Target, thymidylate synthase from an unclassified Sphingomonas (possibly one domain): MLIHRQGEWLSAVIGSQSVMMSTETGNYLSLSRIGSRIWELIAQPISLSALCDRLMQDFDVHPDLCRTEVEAFLQALVKHQAVSLSSAAG

Starting binder, a nanobody: QVQLVESGGGLVQAGGSLRLSCAASGFSEFRSAMGWYRQAPGKEREFVAAINLWLDTTYYADSVKGRFTISRDNAKNTVYLQMNSLKPEDTAVYYCAVPRPGGDYYSVDPDYWGQGTQVTVSS

The two are predicted to dock like this:
Amino acid sequence: MLIHRQGEWLSAVIGSQSVMMSTETGNYLSLSRIGSRIWELIAQPISLSALCDRLMQDFDVHPDLCRTEVEAFLQALVKHQAVSLSSAAG
Amino acid sequence: QVQLVESGGGLVQAGGSLRLSCAASGFSEFRSAMGWYRQAPGKEREFVAAINLWLDTTYYADSVKGRFTISRDNAKNTVYLQMNSLKPEDTAVYYCAVPRPGGDYYSVDPDYWGQGTQVTVSS
């Protein structure tokens, strides 16, 4: 599964957090430290497993919890049209 | 050790407002959600509101939409529930909670609960 940023978003980084606004819908998203890190890490397409591996370098978290919470977060971003998910056929 | 401490409950007249706070500690910052549940005497616990801590997106039970607002303080592990236009039907013990992982906001079986704070709305 490959994770792609989607849509037109203006963002500003404030400390370890980010605020994003869709220029297409006018919706705002406020990203925590972890949300901001995920947003940075998906600037280029990345697989879920690679994303979780990168996050576990920065955070002390069990792999199962990381995958479960990251998947839920990505689905929320898909709902807000900030991310699209594609099959990585291989 | 996960600890959730609710405060801000009390007695208020119908139409009034209260602000509940939940101070959280001891759980992984990789838990992406916190929420509020309530239990009235003789009733089962019910979902009230939840917030995704990574996106600040919010979720509400139909019975409280437009009257209650969940929010958080990013600098602290603190979540708030602003309760406006209170009705006698809102009388309950309110519990702060950490839902199970994976966006399971609406389950009445979260992983962790606080001790609760009493809210009483008089007519």
């Amino acid at each position: 599964m490959l994770i792609h940023r989607q849509g037109e978003w203006l963002s500003a980084v404030i400390g370890s957090q980010s605020v994003m606004m869709s220029t297409e819908t006018g919706n705002y998203l406020s990203l925590s430290r972890i949300g901001s890190r995920i947003w940075e890490l998906i600037a280029q397409p990345i697989s879920l497993s690679a994303l979780c591996d990168r996050l576990m370098q920065d955070f002390d978290v069990h792999p199962d919890l990381c995958r479960t919470e990251v998947e839920a977060f990505l689905q929320a971003l898909v709902k807000h049209q900030a991310v699209s998910l594609s099959s990585a056929a291989g | 050790q996960v600890q959730l401490v609710e405060s801000g409950g009390g007695l208020v007249q119908a139409g009034g407002s209260l602000r509940l706070s939940c101070a959280a500690s001891g759980f992984s910052e990789f838990r992406s959600a916190m929420g509020w549940y309530r239990q009235a005497p003789g009733k089962e616990r019910e979902f009230v509101a939840a917030i995704n801590l990574w996106l600040d997106t919010t979720y509400y039970a139909d019975s409280v939409k437009g009257r209650f607002t969940i929010s958080r303080d990013n600098a602290k592990n603190t979540v708030y529930l602003q309760m406006n236009s209170l009705k006698p039907e809102d009388t309950a013990v309110y519990y702060c909670a950490v839902p199970r992982p994976g966006g399971d906001y609406y389950s009445v079986d979260p992983d962790y609960w606080g001790q609760g704070t009493q809210v009483t709305v008089s007519s």

The site is largely helical, with hydrophobic target residues such as Ile34, Phe59 and Phe73 alongside charged Arg33 and Glu69. All structures and binding outcomes here are computed rather than measured. Numbering runs sequentially along each chain, not by antibody convention. Each mutant is made from, and compared with, the best binder so far, called the template.

## Mutant 1

Problem: Is serine 32 to glycine likely to harm binding?

Solution: Yes, it is predicted to be harmful. This CDR1 residue keeps its backbone hydrogen bond to target Glu69 but loses the one from its hydroxyl, which probably explains the cost.

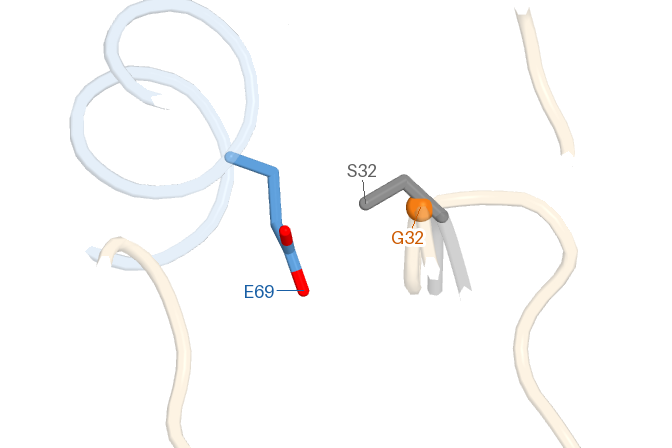
Serine 32 to glycine beside target Glu69, with the old side chain gray, the new residue orange and the target blue. The close-ups each come from a single predicted structure, whose polar contacts are dashed; the description keeps to bonds found in a majority of the models.

## Mutant 2

Problem: With tryptophan 54 to phenylalanine and proline 101 to glycine, does the mutant bind more tightly than the template?

Solution: No; predicted binding is far weaker. In CDR2, the smaller ring keeps target Ile34, Ile38, Glu69 and Phe73 but loses Val70. In CDR3, glycine gives up proline's packing against target Leu65, Thr68 and Glu69. Either loss could be responsible.

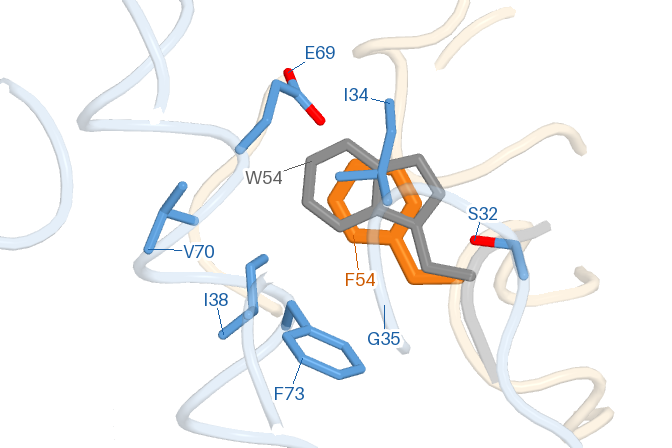
Tryptophan 54 to phenylalanine among target Ile34, Ile38, Val70 and Phe73.

## Mutant 3

Problem: What's the likely effect of aspartate 56 to leucine with tyrosine 106 to arginine?

Solution: A predicted loss in binding. In CDR2, Leu56 lies against target Ser30, Leu31 and Ser32 but cannot make aspartate's hydrogen bond to Ser30. Binder position 106 has no lasting contact either way, though it may still contribute.

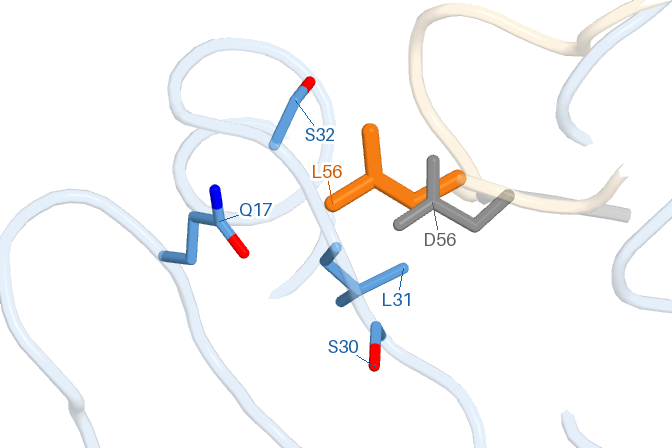
Aspartate 56 to leucine near target Ser30, Leu31 and Ser32.

## Mutant 4

Problem: Is leucine 55 to tyrosine likely to harm binding?

Solution: No, it is predicted to be neutral. Tyrosine keeps target Phe73 and Ala76 but loses Leu29, Leu31 and Leu77. A new backbone hydrogen bond from binder Leu53 to target Ser32 may compensate. The template keeps leucine.

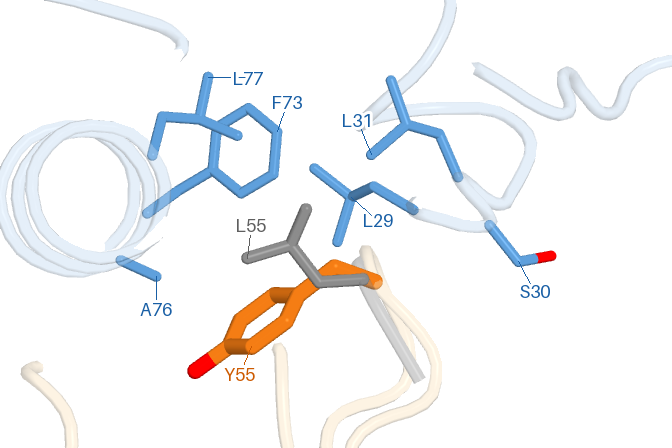
Leucine 55 to tyrosine near target Leu29, Leu31, Phe73 and Ala76.

## Mutant 5

Problem: Does aspartate 56 to glutamate with glycine 102 to alanine tighten binding?

Solution: No; modelled binding is weaker. Glu56 keeps the hydrogen bond to target Ser30 and adds one to Gln17. However, Ala102 loses glycine's backbone bond to target Glu69, and binder Pro101 leaves target Leu65. These CDR3 losses may outweigh the gain.

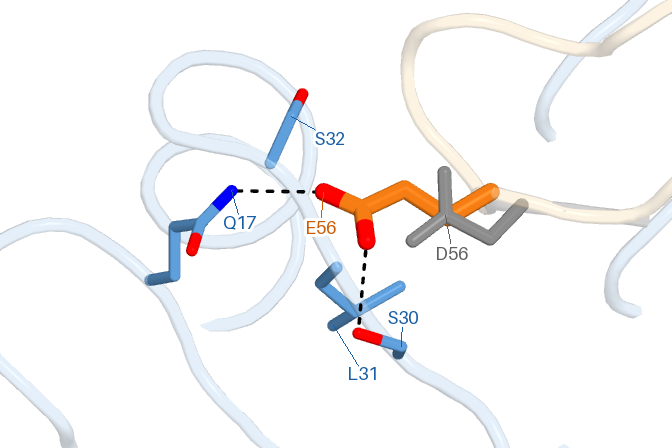
Aspartate 56 to glutamate beside target Gln17 and Ser30.

## Mutant 6

Problem: What's the likely effect of glutamate 29 to aspartate with serine 32 to asparagine?

Solution: Binding is expected to fall. Asn32 still hydrogen-bonds to target Glu69, but the shorter Asp29 loses the salt bridge to target Arg33 and the packing against Ile34 and Phe59. Lost reach is a plausible cause, though not isolated here.

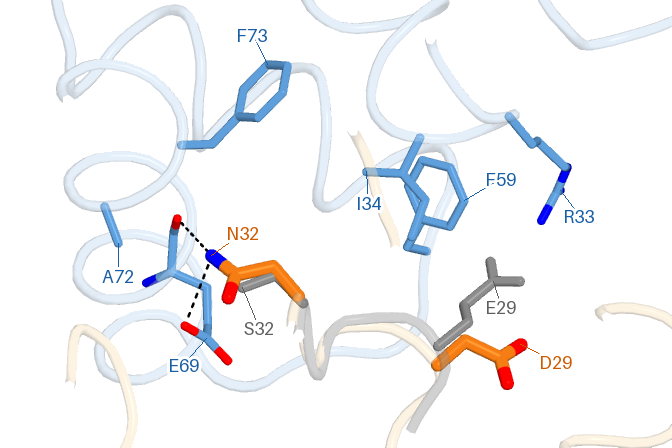
Glutamate 29 to aspartate and serine 32 to asparagine, with target Arg33, Ile34 and Glu69.

## Mutant 7

Problem: Is phenylalanine 30 to tryptophan likely to harm binding?

Solution: No, it is predicted to be beneficial. The larger CDR1 ring keeps target Ile34, Leu55, Phe59, Val61, Leu65 and Cys66 and also reaches Val70, apparently filling this hydrophobic pocket better. Despite some contacts lost elsewhere, this mutant becomes the template.

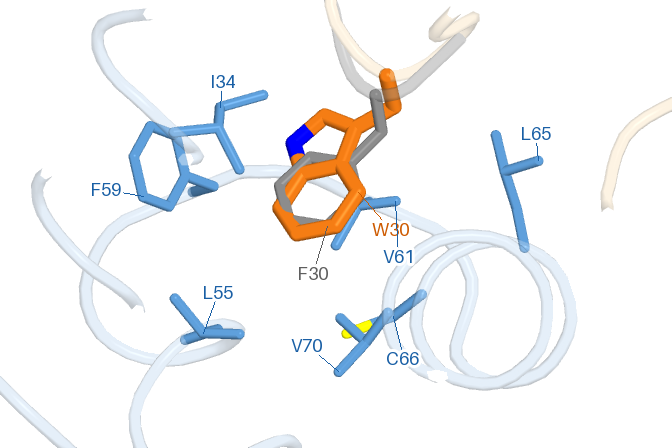
Phenylalanine 30 to tryptophan among target Ile34, Phe59, Leu65 and Val70.

## Mutant 8

Problem: With arginine 31 to tyrosine and aspartate 56 to glycine, does the mutant bind more tightly?

Solution: No; computed binding is weaker. Tyr31 loses arginine's contact with target Leu65, and Gly56 has no side chain to rest against target Ser30. New backbone hydrogen bonds to that serine from binder Leu55 and Gly56 seem insufficient to compensate.

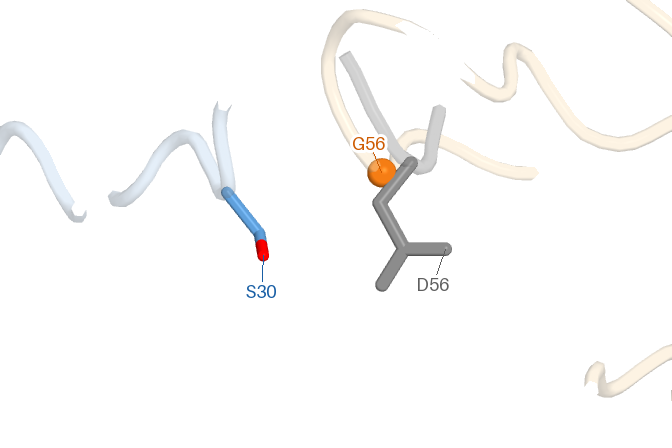
Aspartate 56 to glycine beside target Ser30.

## Mutant 9

Problem: What's the likely effect of leucine 53 to glutamine?

Solution: A predicted loss in binding. Both residues only graze target Ser32. Binder Trp54 stops packing against that serine, while binder Ser32 regains a backbone bond to target Glu69. These contacts offer no clear explanation.

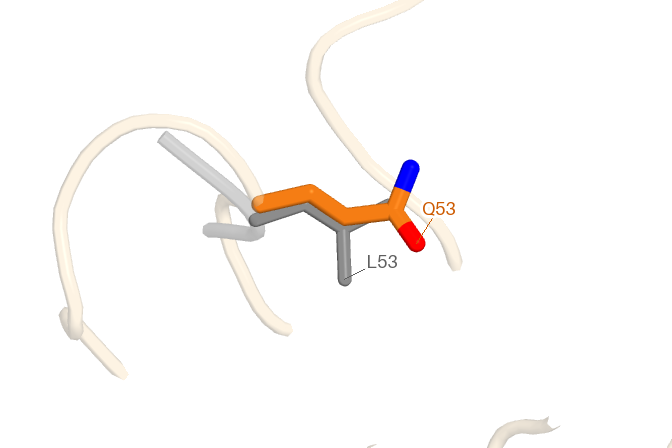
Leucine 53 to glutamine, with no target residue close enough to draw.

## Mutant 10

Problem: Is glutamate 29 to aspartate alone likely to harm binding?

Solution: Yes, the predicted harm is large. The salt bridge to target Arg33 survives, but contact with Ile34 goes. Glutamate's extra methylene probably lets it pair with the charge while covering hydrophobic surface.

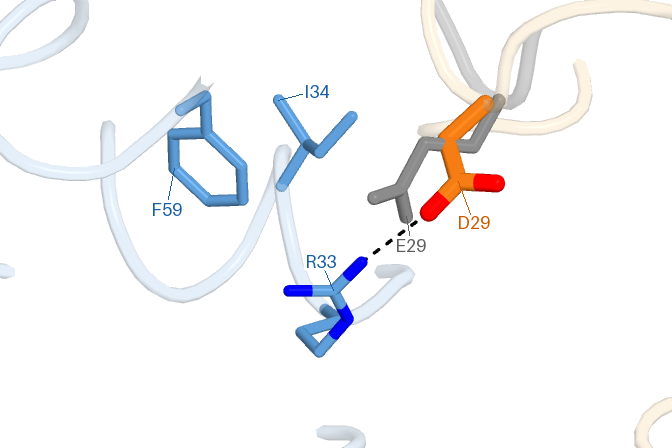
Glutamate 29 to aspartate near target Arg33, Ile34 and Phe59.

## Mutant 11

Problem: Does proline 101 to histidine with glycine 103 to leucine tighten binding?

Solution: Yes, predicted binding is tighter. His101 keeps target Thr68 but loses Leu65 and Glu69. Where glycine only brushes target Ala72, Leu103 lies along Glu71, Ala72 and Gln75. Binder Thr57 gains a hydrogen bond to target His80, and binder Ser32 engages target Glu69 more fully. Broader coverage of this helix may explain the gain, and both substitutions enter the template.

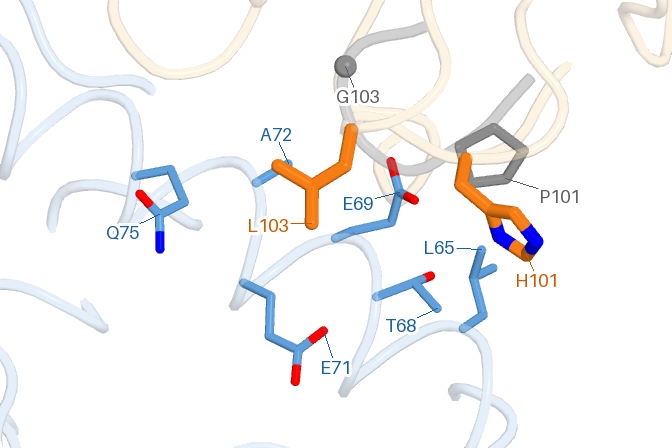
Proline 101 to histidine and glycine 103 to leucine along target Thr68, Glu71, Ala72 and Gln75.

## Mutant 12

Problem: What's the likely effect of glycine 102 to isoleucine with leucine 103 to methionine?

Solution: A loss in modelled binding. Ile102 touches target Ala72 but forfeits the backbone bond to Glu69, while Met103 trades target Glu71 for Ala76. Binder Ser32 and Thr57 also lose hydrogen bonds, suggesting a wider disturbance.

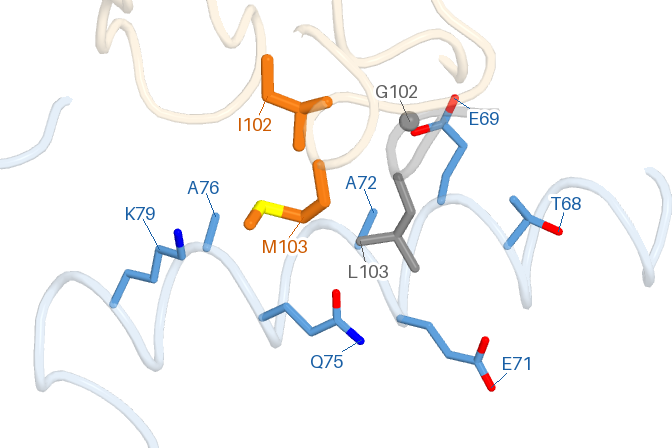
Glycine 102 to isoleucine and leucine 103 to methionine near target Glu69, Ala72 and Gln75.

## Mutant 13

Problem: Is alanine 33 to arginine likely to harm binding?

Solution: Yes, it is expected to be harmful. Arginine forms a salt bridge with target Glu69, which alanine scarcely reaches. However, binder Gly102 loses its bond to that glutamate, and binder Leu103 loses target Ala72. The long side chain probably crowds out existing partners.

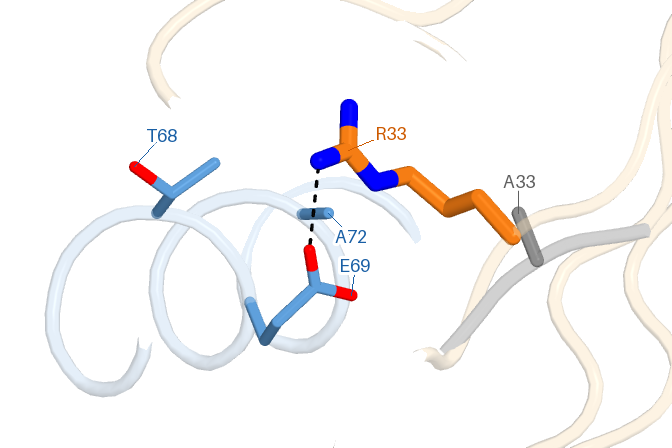
Alanine 33 to arginine beside target Thr68, Glu69 and Ala72.

## Mutant 14

Problem: Does the tryptophan 30 to phenylalanine mutant bind more tightly than the template?

Solution: No; predicted binding is weaker. The smaller ring loses target Leu65 and Val70. This reversal of mutant 7 supports the inference that the pocket prefers the larger aromatic.

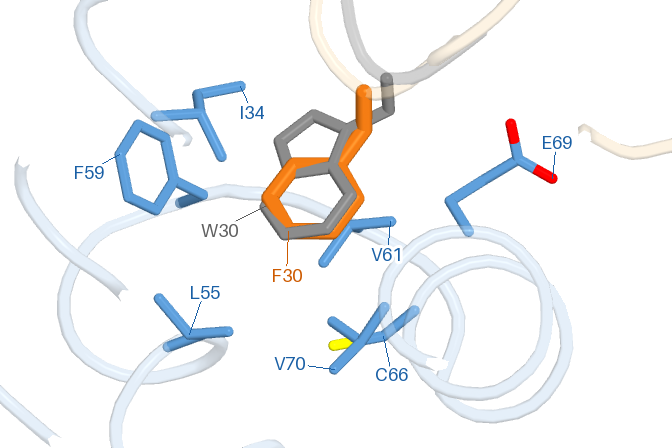
Tryptophan 30 to phenylalanine among target Ile34, Phe59 and Val70.

## Mutant 15

Problem: What's the likely effect of leucine 103 to methionine alone?

Solution: A large predicted loss in binding. Methionine retains target Ala72 and Gln75 but loses Glu71. Branched leucine may fit the helix better than flexible methionine, though this modest contact change hardly explains so large a drop.

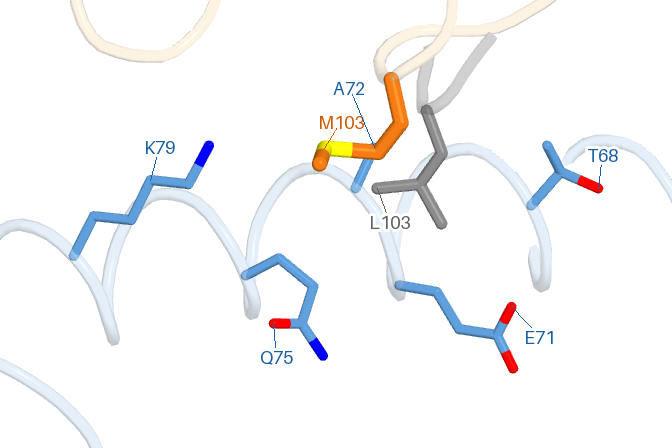
Leucine 103 to methionine along target Glu71, Ala72 and Gln75.

## Mutant 16

Problem: Is tryptophan 54 to threonine with leucine 103 to asparagine likely to harm binding?

Solution: Yes, the predicted harm is severe. The mutant cannot be placed reliably on the target, so its contacts are unknown. Small polar side chains probably cannot replace Trp54 against target Ile34, Ile38 and Phe73, or Leu103 along the helix, but their effects cannot be separated.

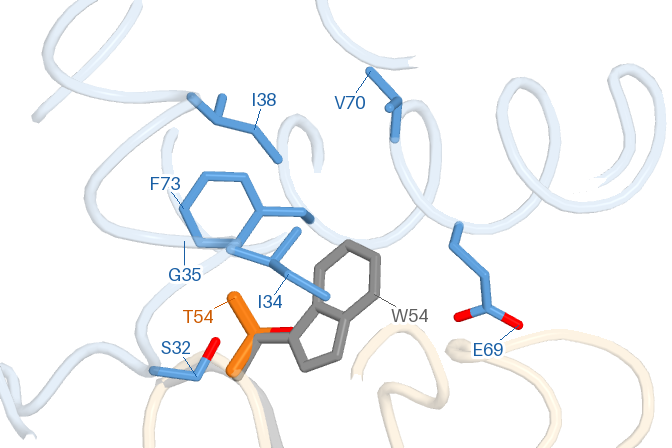
Tryptophan 54 to threonine, with target Ile34, Ile38 and Phe73.

## What the target wants

The best design overall is mutant 11: QVQLVESGGGLVQAGGSLRLSCAASGFSEWRSAMGWYRQAPGKEREFVAAINLWLDTTYYADSVKGRFTISRDNAKNTVYLQMNSLKPEDTAVYYCAVPRHGLDYYSVDPDYWGQGTQVTVSS

It carries phenylalanine 30 to tryptophan, proline 101 to histidine and glycine 103 to leucine. It is predicted to bind better than the starting nanobody, with a confidently modelled interface.

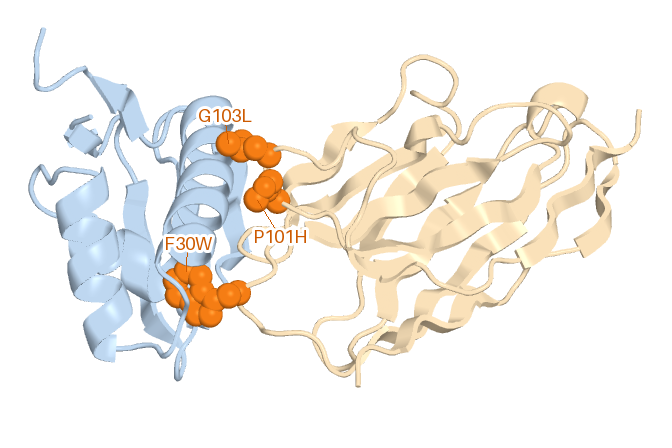
The final complex, target pale blue and binder pale orange, with substituted side chains as orange spheres.

The predictions favor tryptophan at binder positions 30 and 54, against the hydrophobic surface around target Ile34. They favor glutamate at binder position 29, long enough for both target Arg33 and Ile34, and binder Leu103, introduced alongside His101, on the helix at target Ala72. Small binder residues, Ser32, Ala33 and Gly102, appear to suit the hydrogen bonding around target Glu69.

Binder position 55 tolerates leucine or tyrosine. Leu53 and Asp56 are best retained, although Asp56 is only ever changed alongside other residues. The predictions argue against shrinking the aromatics, shortening Glu29, replacing Leu103 with methionine, or crowding target Glu69, even to gain a salt bridge.